Substitutions in a nanobody against a Frigoribacterium zinc-ribbon protein

The surface covered by this nanobody ran across several strands, their connecting loops and one face of a helix, mixing hydrophobic side chains with charged ones. It belonged to a zinc-ribbon 15 domain-containing protein from an unclassified Frigoribacterium. None of these nanobodies was made or assayed, so all structures and outcomes are predictions.

Target sequence: MFLLFGTSVRRTLLVTVVFICGYCDKNVPQRVEKLATRFTLFFVPLFTVRSRYTNQCSNCGGLTELTREQADRAVARQG

Starting nanobody: QVQLVESGGGVVQPGRSLRLSCAASGSTSKINDMGWYRQAPGKQRELVASIYIYYGRTNYADSVKGRFTISRDNSKNTMYLQMNSLKPEDTAVYYCYADTLRLLPSGTFEFNDYWGQGTQVTVSS

This is the structural model for those sequences.
Amino acid sequence: MFLLFGTSVRRTLLVTVVFICGYCDKNVPQRVEKLATRFTLFFVPLFTVRSRYTNQCSNCGGLTELTREQADRAVARQG
Amino acid sequence: QVQLVESGGGVVQPGRSLRLSCAASGSTSKINDMGWYRQAPGKQRELVASIYIYYGRTNYADSVKGRFTISRDNSKNTMYLQMNSLKPEDTAVYYCYADTLRLLPSGTFEFNDYWGQGTQVTVSS
Repeated sequence: MFLLFGTSVRRTLLVTVVFICGYCDKNVPQRVEKLATRFTLFFVPLFTVRSRYTNQCSNCGGLTELTREQADRAVARQG
Repeated sequence: QVQLVESGGGVVQPGRSLRLSCAASGSTSKINDMGWYRQAPGKQRELVASIYIYYGRTNYADSVKGRFTISRDNSKNTMYLQMNSLKPEDTAVYYCYADTLRLLPSGTFEFNDYWGQGTQVTVSS
């Protein structure tokens, strides 16, 4: 029997919220995403081994890595 | 820094109208939300109306819906609250409010709020 294992990345948009970008200083929409790295067996994702959170500015494309807590604050700001 | 100055308060009879103005100065392009709060004697400060600057979306307290209208003049950095059909229960000090929210390159959020000094609105015969 041949075992195929690896990882896959699932990108999920958590929220789009307007706030000031730390790079371009523009008050424009920011995309906050979760990137989940998942263990796969026979190309089937079984569980998440790592989560990362990013923010990307809609004006300049500037990318900032966020902690989970920082991403949660962005999501809470939407409400 | 953002500075807010309210004007337009006064004493009026029930059923009449007032228009409040809030002039913003300083880093006004950084403002995320603006709005009006009010505080009657012995009560907590409550949201009356707000505007989300980027999309122009407005929100109103249930007690003022249909009677009050928030608006903004982008060219003058001035926000208005048109208050129609005023009732005695609208009597309060009205405060202009604004906030900014910035994401630093470190990933830290920097929140600041700004308040005016308040303007008295009294609805009484």

Residues are numbered sequentially along each chain, without an antibody numbering scheme. Each variant was built on, and compared with, the best design so far, called the working design.

1. L104H/P105N left the modelled interface about as good as before, and neither substitution was kept. In CDR3, His104 grazed the target's Thr64 just as leucine had, while Asn105 took over the proline's place against the target's Gly22 and Tyr23. Together, these positions tolerated more polar side chains.

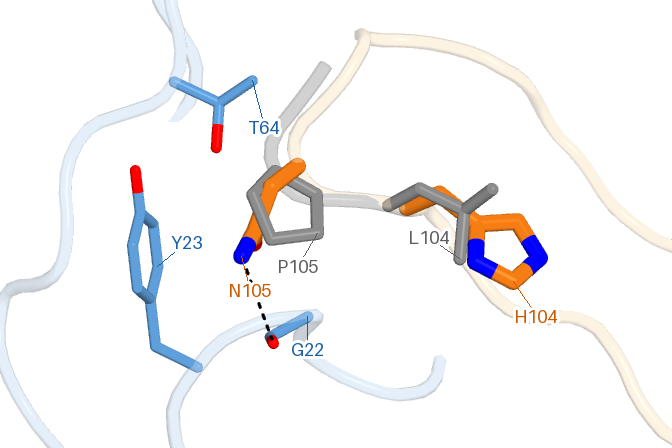
L104H/P105N near target Gly22, Tyr23 and Thr64, with old side chains gray, new ones orange and target residues blue. Only one of the repeated predictions is pictured each time, with dashes for its possible hydrogen bonds; the discussion ignores those that don't recur across predictions.

2. With S29R/P105N, the modelled interface deteriorated sharply, and the nanobody could not be placed reliably. Ser29 in CDR1 had only brushed the target's Asn27. Since Asn105 had been tolerated alongside His104, suspicion fell on the long, charged arginine, although this pair did not isolate it.

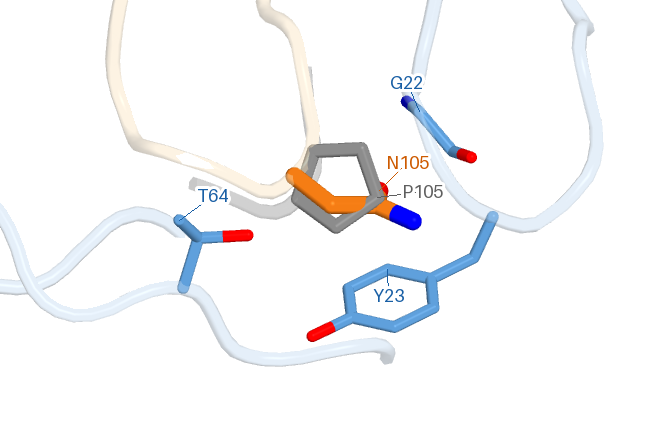
The P105N substitution, with target Gly22, Tyr23 and Thr64.

3. L101S caused a large deterioration in the modelled interface, leaving no dependable binding arrangement. Leu101 in CDR3 had rested against the target's Phe19 and Arg77 while its backbone hydrogen-bonded to that of Ile20. Serine offers the same backbone groups, so the missing hydrophobic bulk was the likely problem.

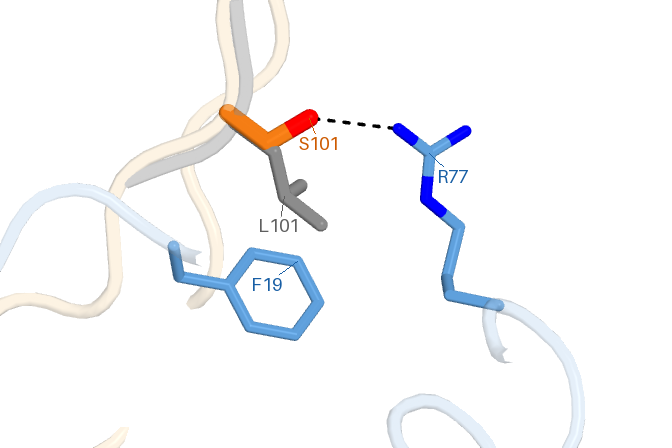
L101S beside target Phe19 and Arg77.

4. The modelled interface deteriorated greatly with K30D/F109L, and no trustworthy complex emerged. Lys30 in CDR1 had lain against the target's Ile20 and formed a salt bridge and a hydrogen bond with Asp25. Phe109 in CDR3 had covered the target's Phe19, Arg73 and Ala74. Repulsion between aspartates, loss of the aromatic ring, or both could have been responsible.

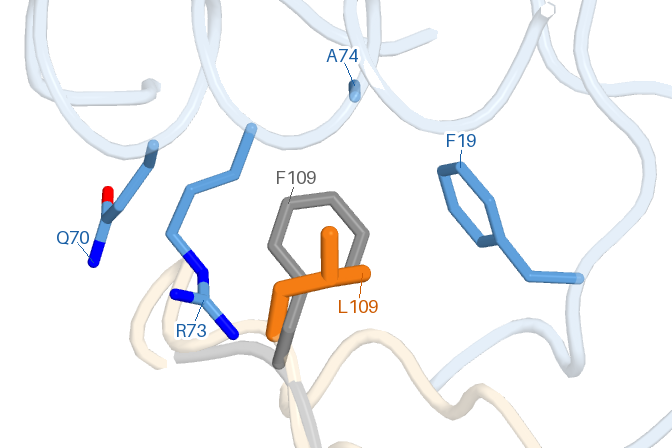
F109L among target Phe19, Gln70, Arg73 and Ala74.

5. S29V made the modelled interface deteriorate. Valine, like serine, hardly reached the target's Asn27, but the neighbouring nanobody residue, Lys30, lost its hydrogen bond to the backbone of target Asp25. A larger side chain may have shifted CDR1, which would also fit the arginine result.

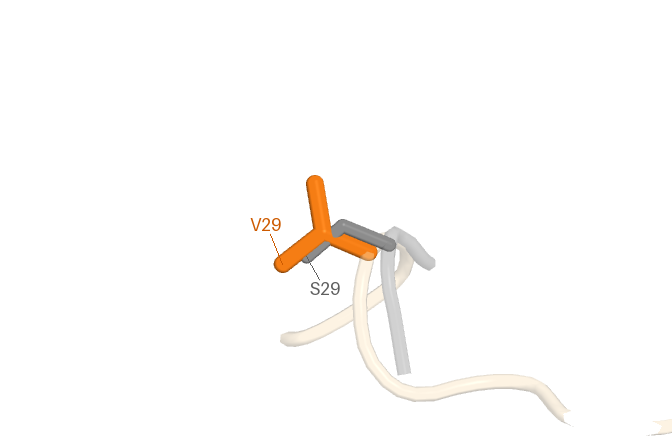
S29V, with no target residue near enough to draw.

6. Y55D gave a poorer modelled interface, with the nanobody's placement uncertain. Tyr55 in CDR2 had leaned on the target's Val18, and a short, charged aspartate was probably an unsuitable partner for that hydrophobic strand residue.

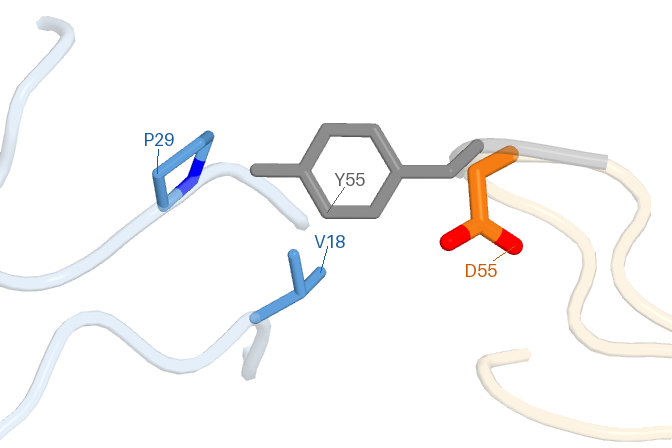
Y55D with target Val18 and Pro29.

7. After P105D/G107A, the modelled interface deteriorated severely and its geometry became unreliable. In CDR3, Pro105 had sat against the target's Gly22 and Tyr23, and the Gly107 backbone had hydrogen-bonded to target Gln70. Proline restricts a backbone and glycine permits unusual angles, so replacing both may have disrupted the turn; the new charge was another possibility.

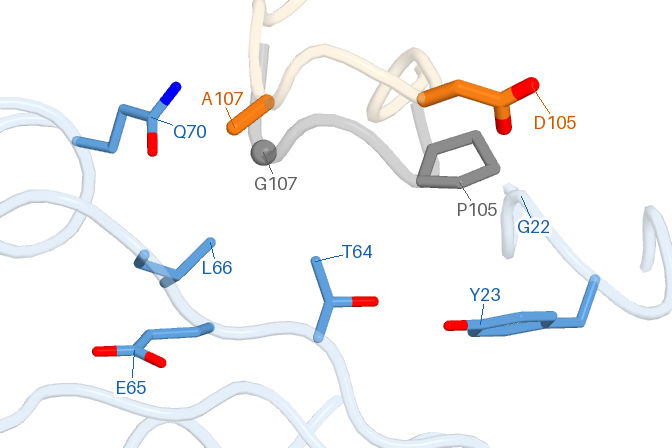
P105D/G107A near target Gly22, Tyr23, Thr64, Glu65, Leu66 and Gln70.

8. D99H/F109V produced no appreciable change in the quality of the modelled interface and was not carried forward. In CDR3, His99 gave up the salt bridge to target Arg77, and Val109 retained target Phe19 but left Arg73 and Ala74. Nanobody Leu103 and Pro105 also lost some packing. New hydrogen bonds, from nanobody Asn32 to the target's Val18 backbone and from the nanobody's Ser106 backbone to target Gln70, may have compensated.

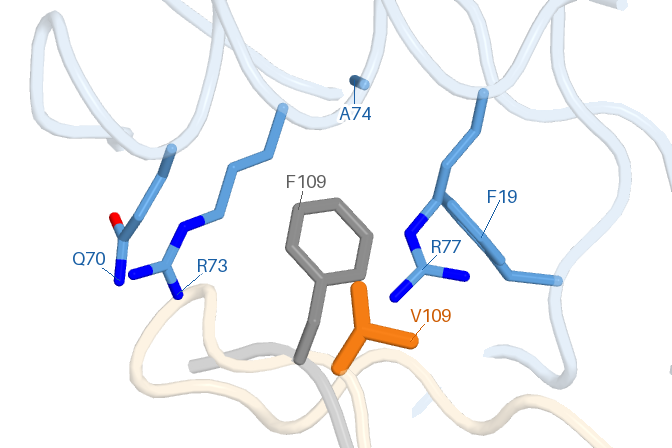
F109V with target Phe19, Gln70, Arg73, Ala74 and Arg77.

9. With D33L, the modelled interface improved, and this became the working design. Asp33 in CDR1 had formed a salt bridge with the target's Arg77, whereas leucine only skimmed that residue, so the contacts did not explain the gain. Possibly, with nanobody Asp99 already pairing with the arginine, removing water from another carboxylate cost more than it returned.

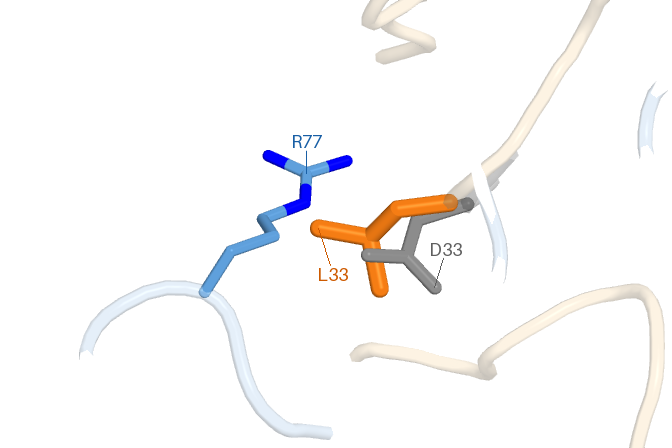
D33L beside target Arg77.

10. Y54H led to a steep deterioration of the modelled interface. Tyr54 in CDR2 had spanned the target's Val18 and Pro29. Histidine kept Val18, lost Pro29 and hydrogen-bonded to target Asn27, as the backbone of nanobody Ser29 now did too. The added polar contacts apparently could not replace the larger ring's hydrophobic coverage.

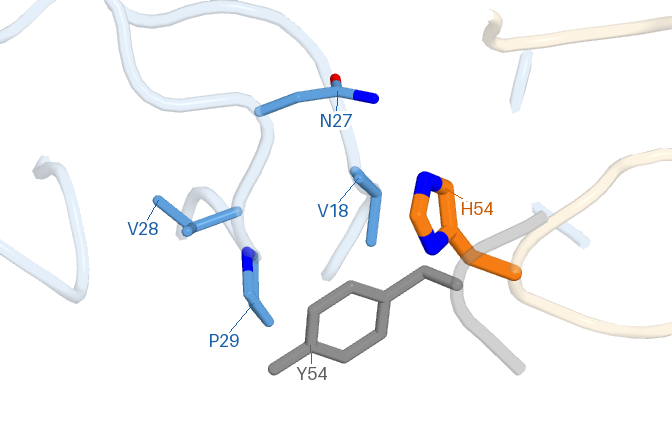
Y54H with target Val18, Asn27, Val28 and Pro29.

11. The modelled interface deteriorated with R57D. Arg57 in CDR2 had lain against Gly79, the last residue of the target chain, and hydrogen-bonded to its backbone, while aspartate made no lasting contact. Its shorter reach, and perhaps repulsion from the terminal carboxylate, could account for this.

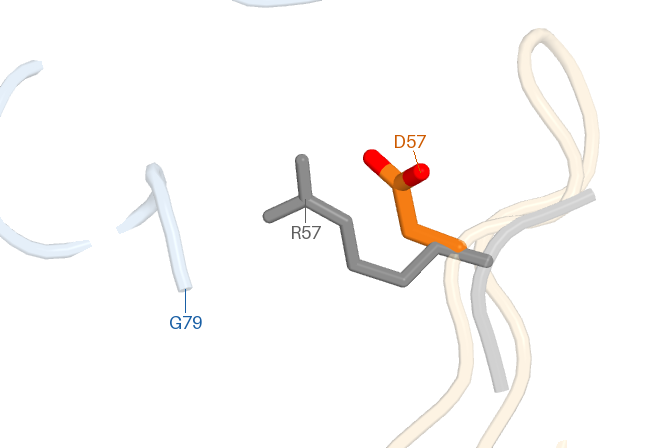
R57D next to target Gly79.

12. F111L/D113E improved the modelled interface, and both substitutions joined D33L in the working design. Little changed at these CDR3 sites: residue 111 still only grazed the target's Arg73 and Arg77, and residue 113 still had no persistent partner. Elsewhere, nanobody Tyr52 settled against target Arg77, Tyr55 met target Gly79, and the Ser29 backbone hydrogen-bonded to target Asn27. This suggested an indirect adjustment of the fit, for which neither substitution alone could be credited.

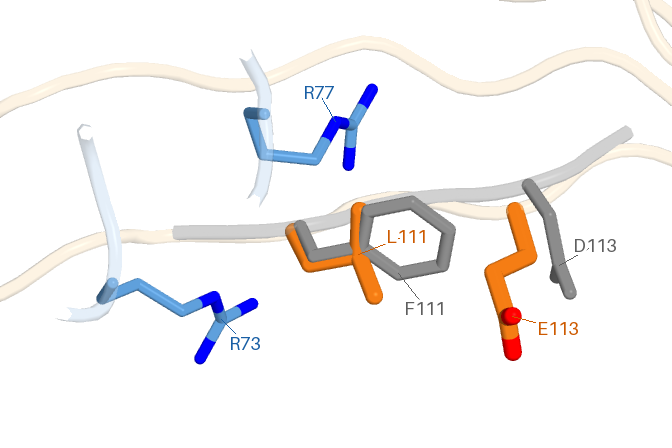
F111L/D113E with target Arg73 and Arg77.

13. Under Y55F/L104E, the modelled interface deteriorated. Phe55 kept the target's Val18 and picked up Pro29, but lost the packing and backbone hydrogen bond with Gly79; nanobody Tyr52 also came away from target Arg77. Glu104 stayed marginal to the target's Gly22 and Thr64. The tyrosine hydroxyl may have helped position CDR2, though the added charge could not be excluded.

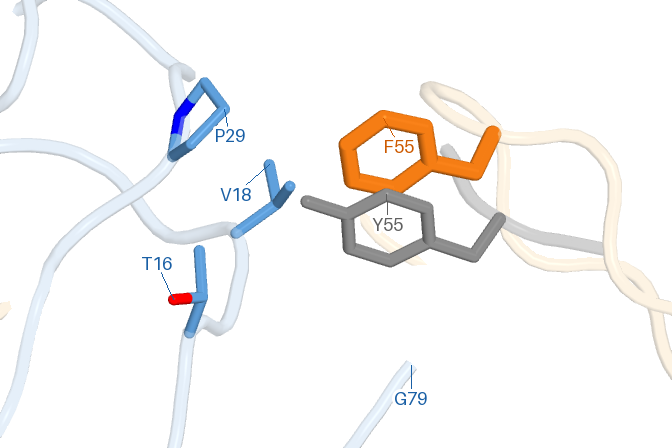
Y55F among target Thr16, Val18, Pro29 and Gly79.

14. L103S made the modelled interface far worse, and no convincing bound structure remained. Leu103 in CDR3 had nestled among the target's Phe19, Asn55, Thr64 and Leu66, with main-chain hydrogen bonds to Ile20 and Gly22. Small, polar serine presumably could not fill that site or hold the backbone in register.

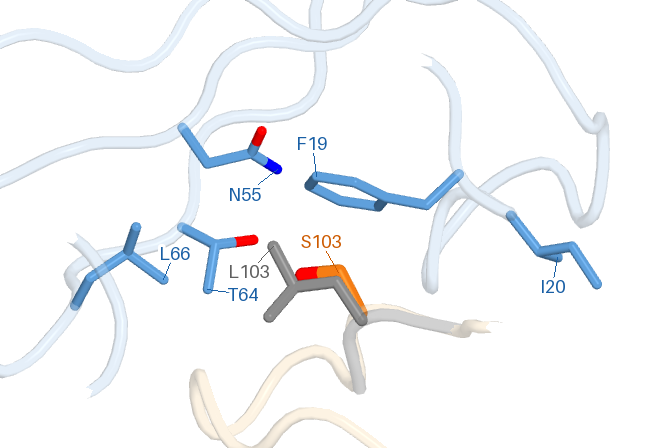
L103S with target Phe19, Ile20, Asn55, Thr64 and Leu66.

15. Y55D, now on the updated working design, again made the modelled interface deteriorate. Aspartate kept none of the tyrosine's contacts with target Val18 and Gly79. Nanobody Tyr52 traded its packing for a hydrogen bond to the target's Arg77 backbone, and Ser29 lost its bond to target Asn27. Closer contact between nanobody Leu33 and target Arg77 did not make up the difference.

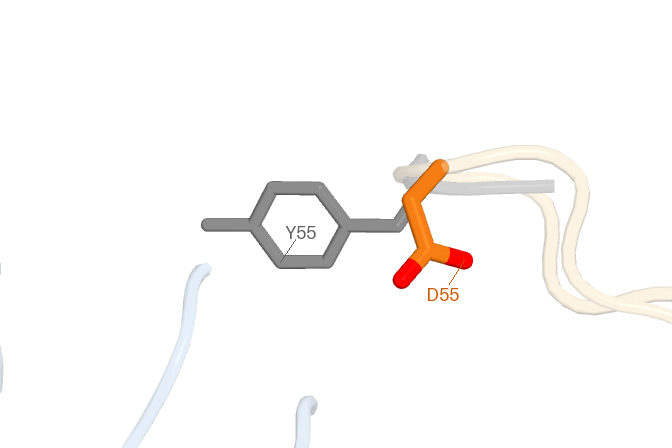
Y55D, with the earlier nanobody overlaid on the new pose and no target residue close enough to draw.

16. L33E resulted in a poorer modelled interface. Glutamate, like leucine, scarcely met the target's Arg77, and nanobody Asp99 lost its salt bridge there. Nanobody Tyr52 and Phe109 also parted from target Gly79 and Gln70, respectively. As with the original aspartate, an acid here seemed less suitable than leucine despite the nearby positive charge.

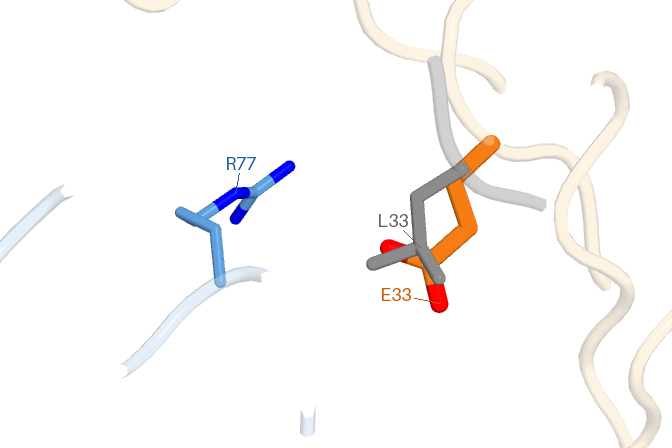
L33E beside target Arg77.

17. With L104G, the modelled interface deteriorated. Both leucine and glycine were peripheral to the target's Gly22 and Thor64, yet nanobody Leu103, Tyr52 and Tyr55 lost packing against target Thr64, Arg77 and Gly79, respectively. Given that histidine had been tolerated in a pair, glycine's flexibility was a likelier cause than any specific need for leucine.

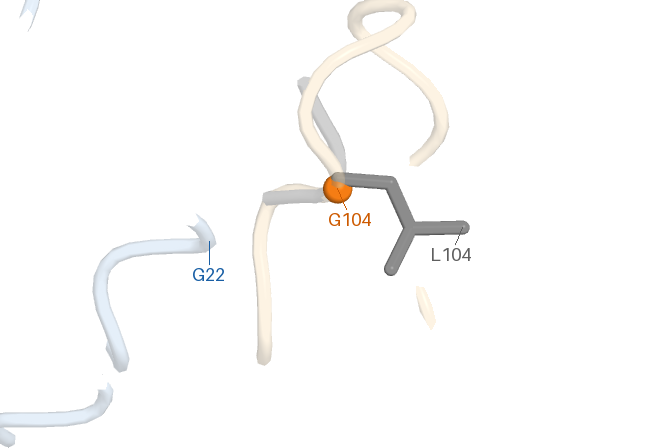
L104G near target Gly22.

18. I31F/Y52F brought a deterioration in the modelled interface. In CDR1, Phe31 preserved the backbone hydrogen bond to target Asn27. In CDR2, Phe52 stayed on target Gly79 but lost Arg77, and nanobody Phe109 lost target Gln70. The effects of the added bulk and the missing hydroxyl could not be separated.

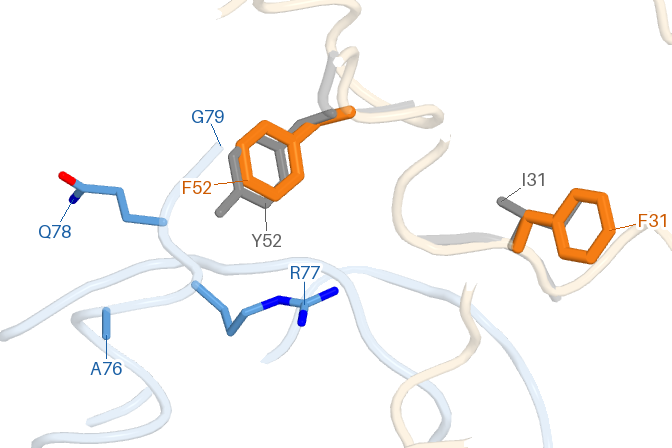
I31F/Y52F with target Ala76, Arg77, Gln78 and Gly79.

19. The modelled interface deteriorated after L33Q. Glutamine had the same glancing contact with target Arg77 as leucine, while nanobody Phe109 slipped off target Gln70. Because a neutral amide also fell short, the preference at position 33 appeared to be for a nonpolar side chain, beyond simply avoiding negative charge.

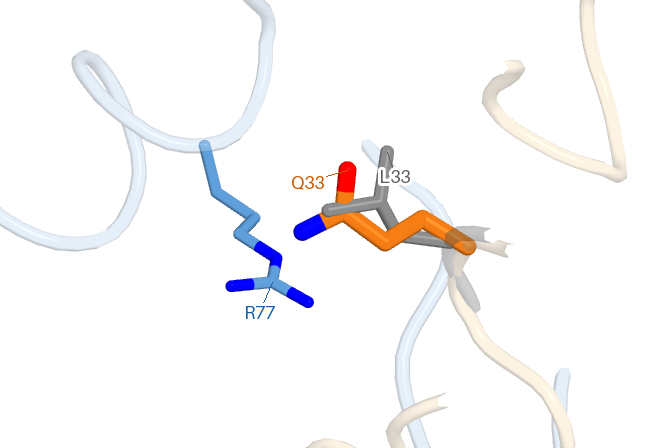
L33Q next to target Arg77.

The best design overall was variant 12, carrying D33L/F111L/D113E. Its modelled interface was much improved over the start, although predicted with only moderate confidence.

Final nanobody: QVQLVESGGGVVQPGRSLRLSCAASGSTSKINLMGWYRQAPGKQRELVASIYIYYGRTNYADSVKGRFTISRDNSKNTMYLQMNSLKPEDTAVYYCYADTLRLLPSGTFELNEYWGQGTQVTVSS

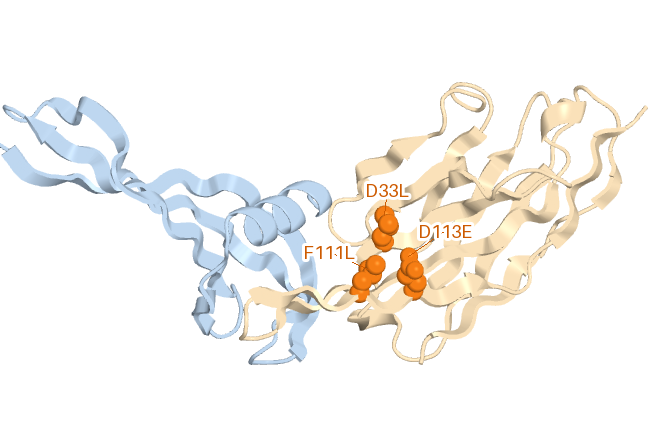
The final complex, with the target pale blue, the nanobody pale orange and the D33L/F111L/D113E side chains as orange spheres.

Against this target, the predictions favored a CDR3 that laid hydrophobic Leu101 and Leu103 around target Phe19 and paired its backbone with target Ile20 and Gly22. Serine at either position was very costly. Replacing Pro105 and Gly107 together, or putting glycine at 104, was also disfavored. Nanobody Lys30 and Arg102 supplied positive charge for target Asp25, while Asp99 and Phe109 engaged the target helix but could be replaced together at little predicted cost.

In CDR2, the predictions favored tyrosines at 54 and 55 over the target's Val18, with Tyr52 and Arg57 reaching its C-terminal end; histidine at 54 and aspartate at 55 or 57 were changes to avoid. At the margins, they preferred a small serine at nanobody position 29, leucine over acids or an amide at 33, and Leu111 together with Glu113, even though these side chains made little direct contact with the target.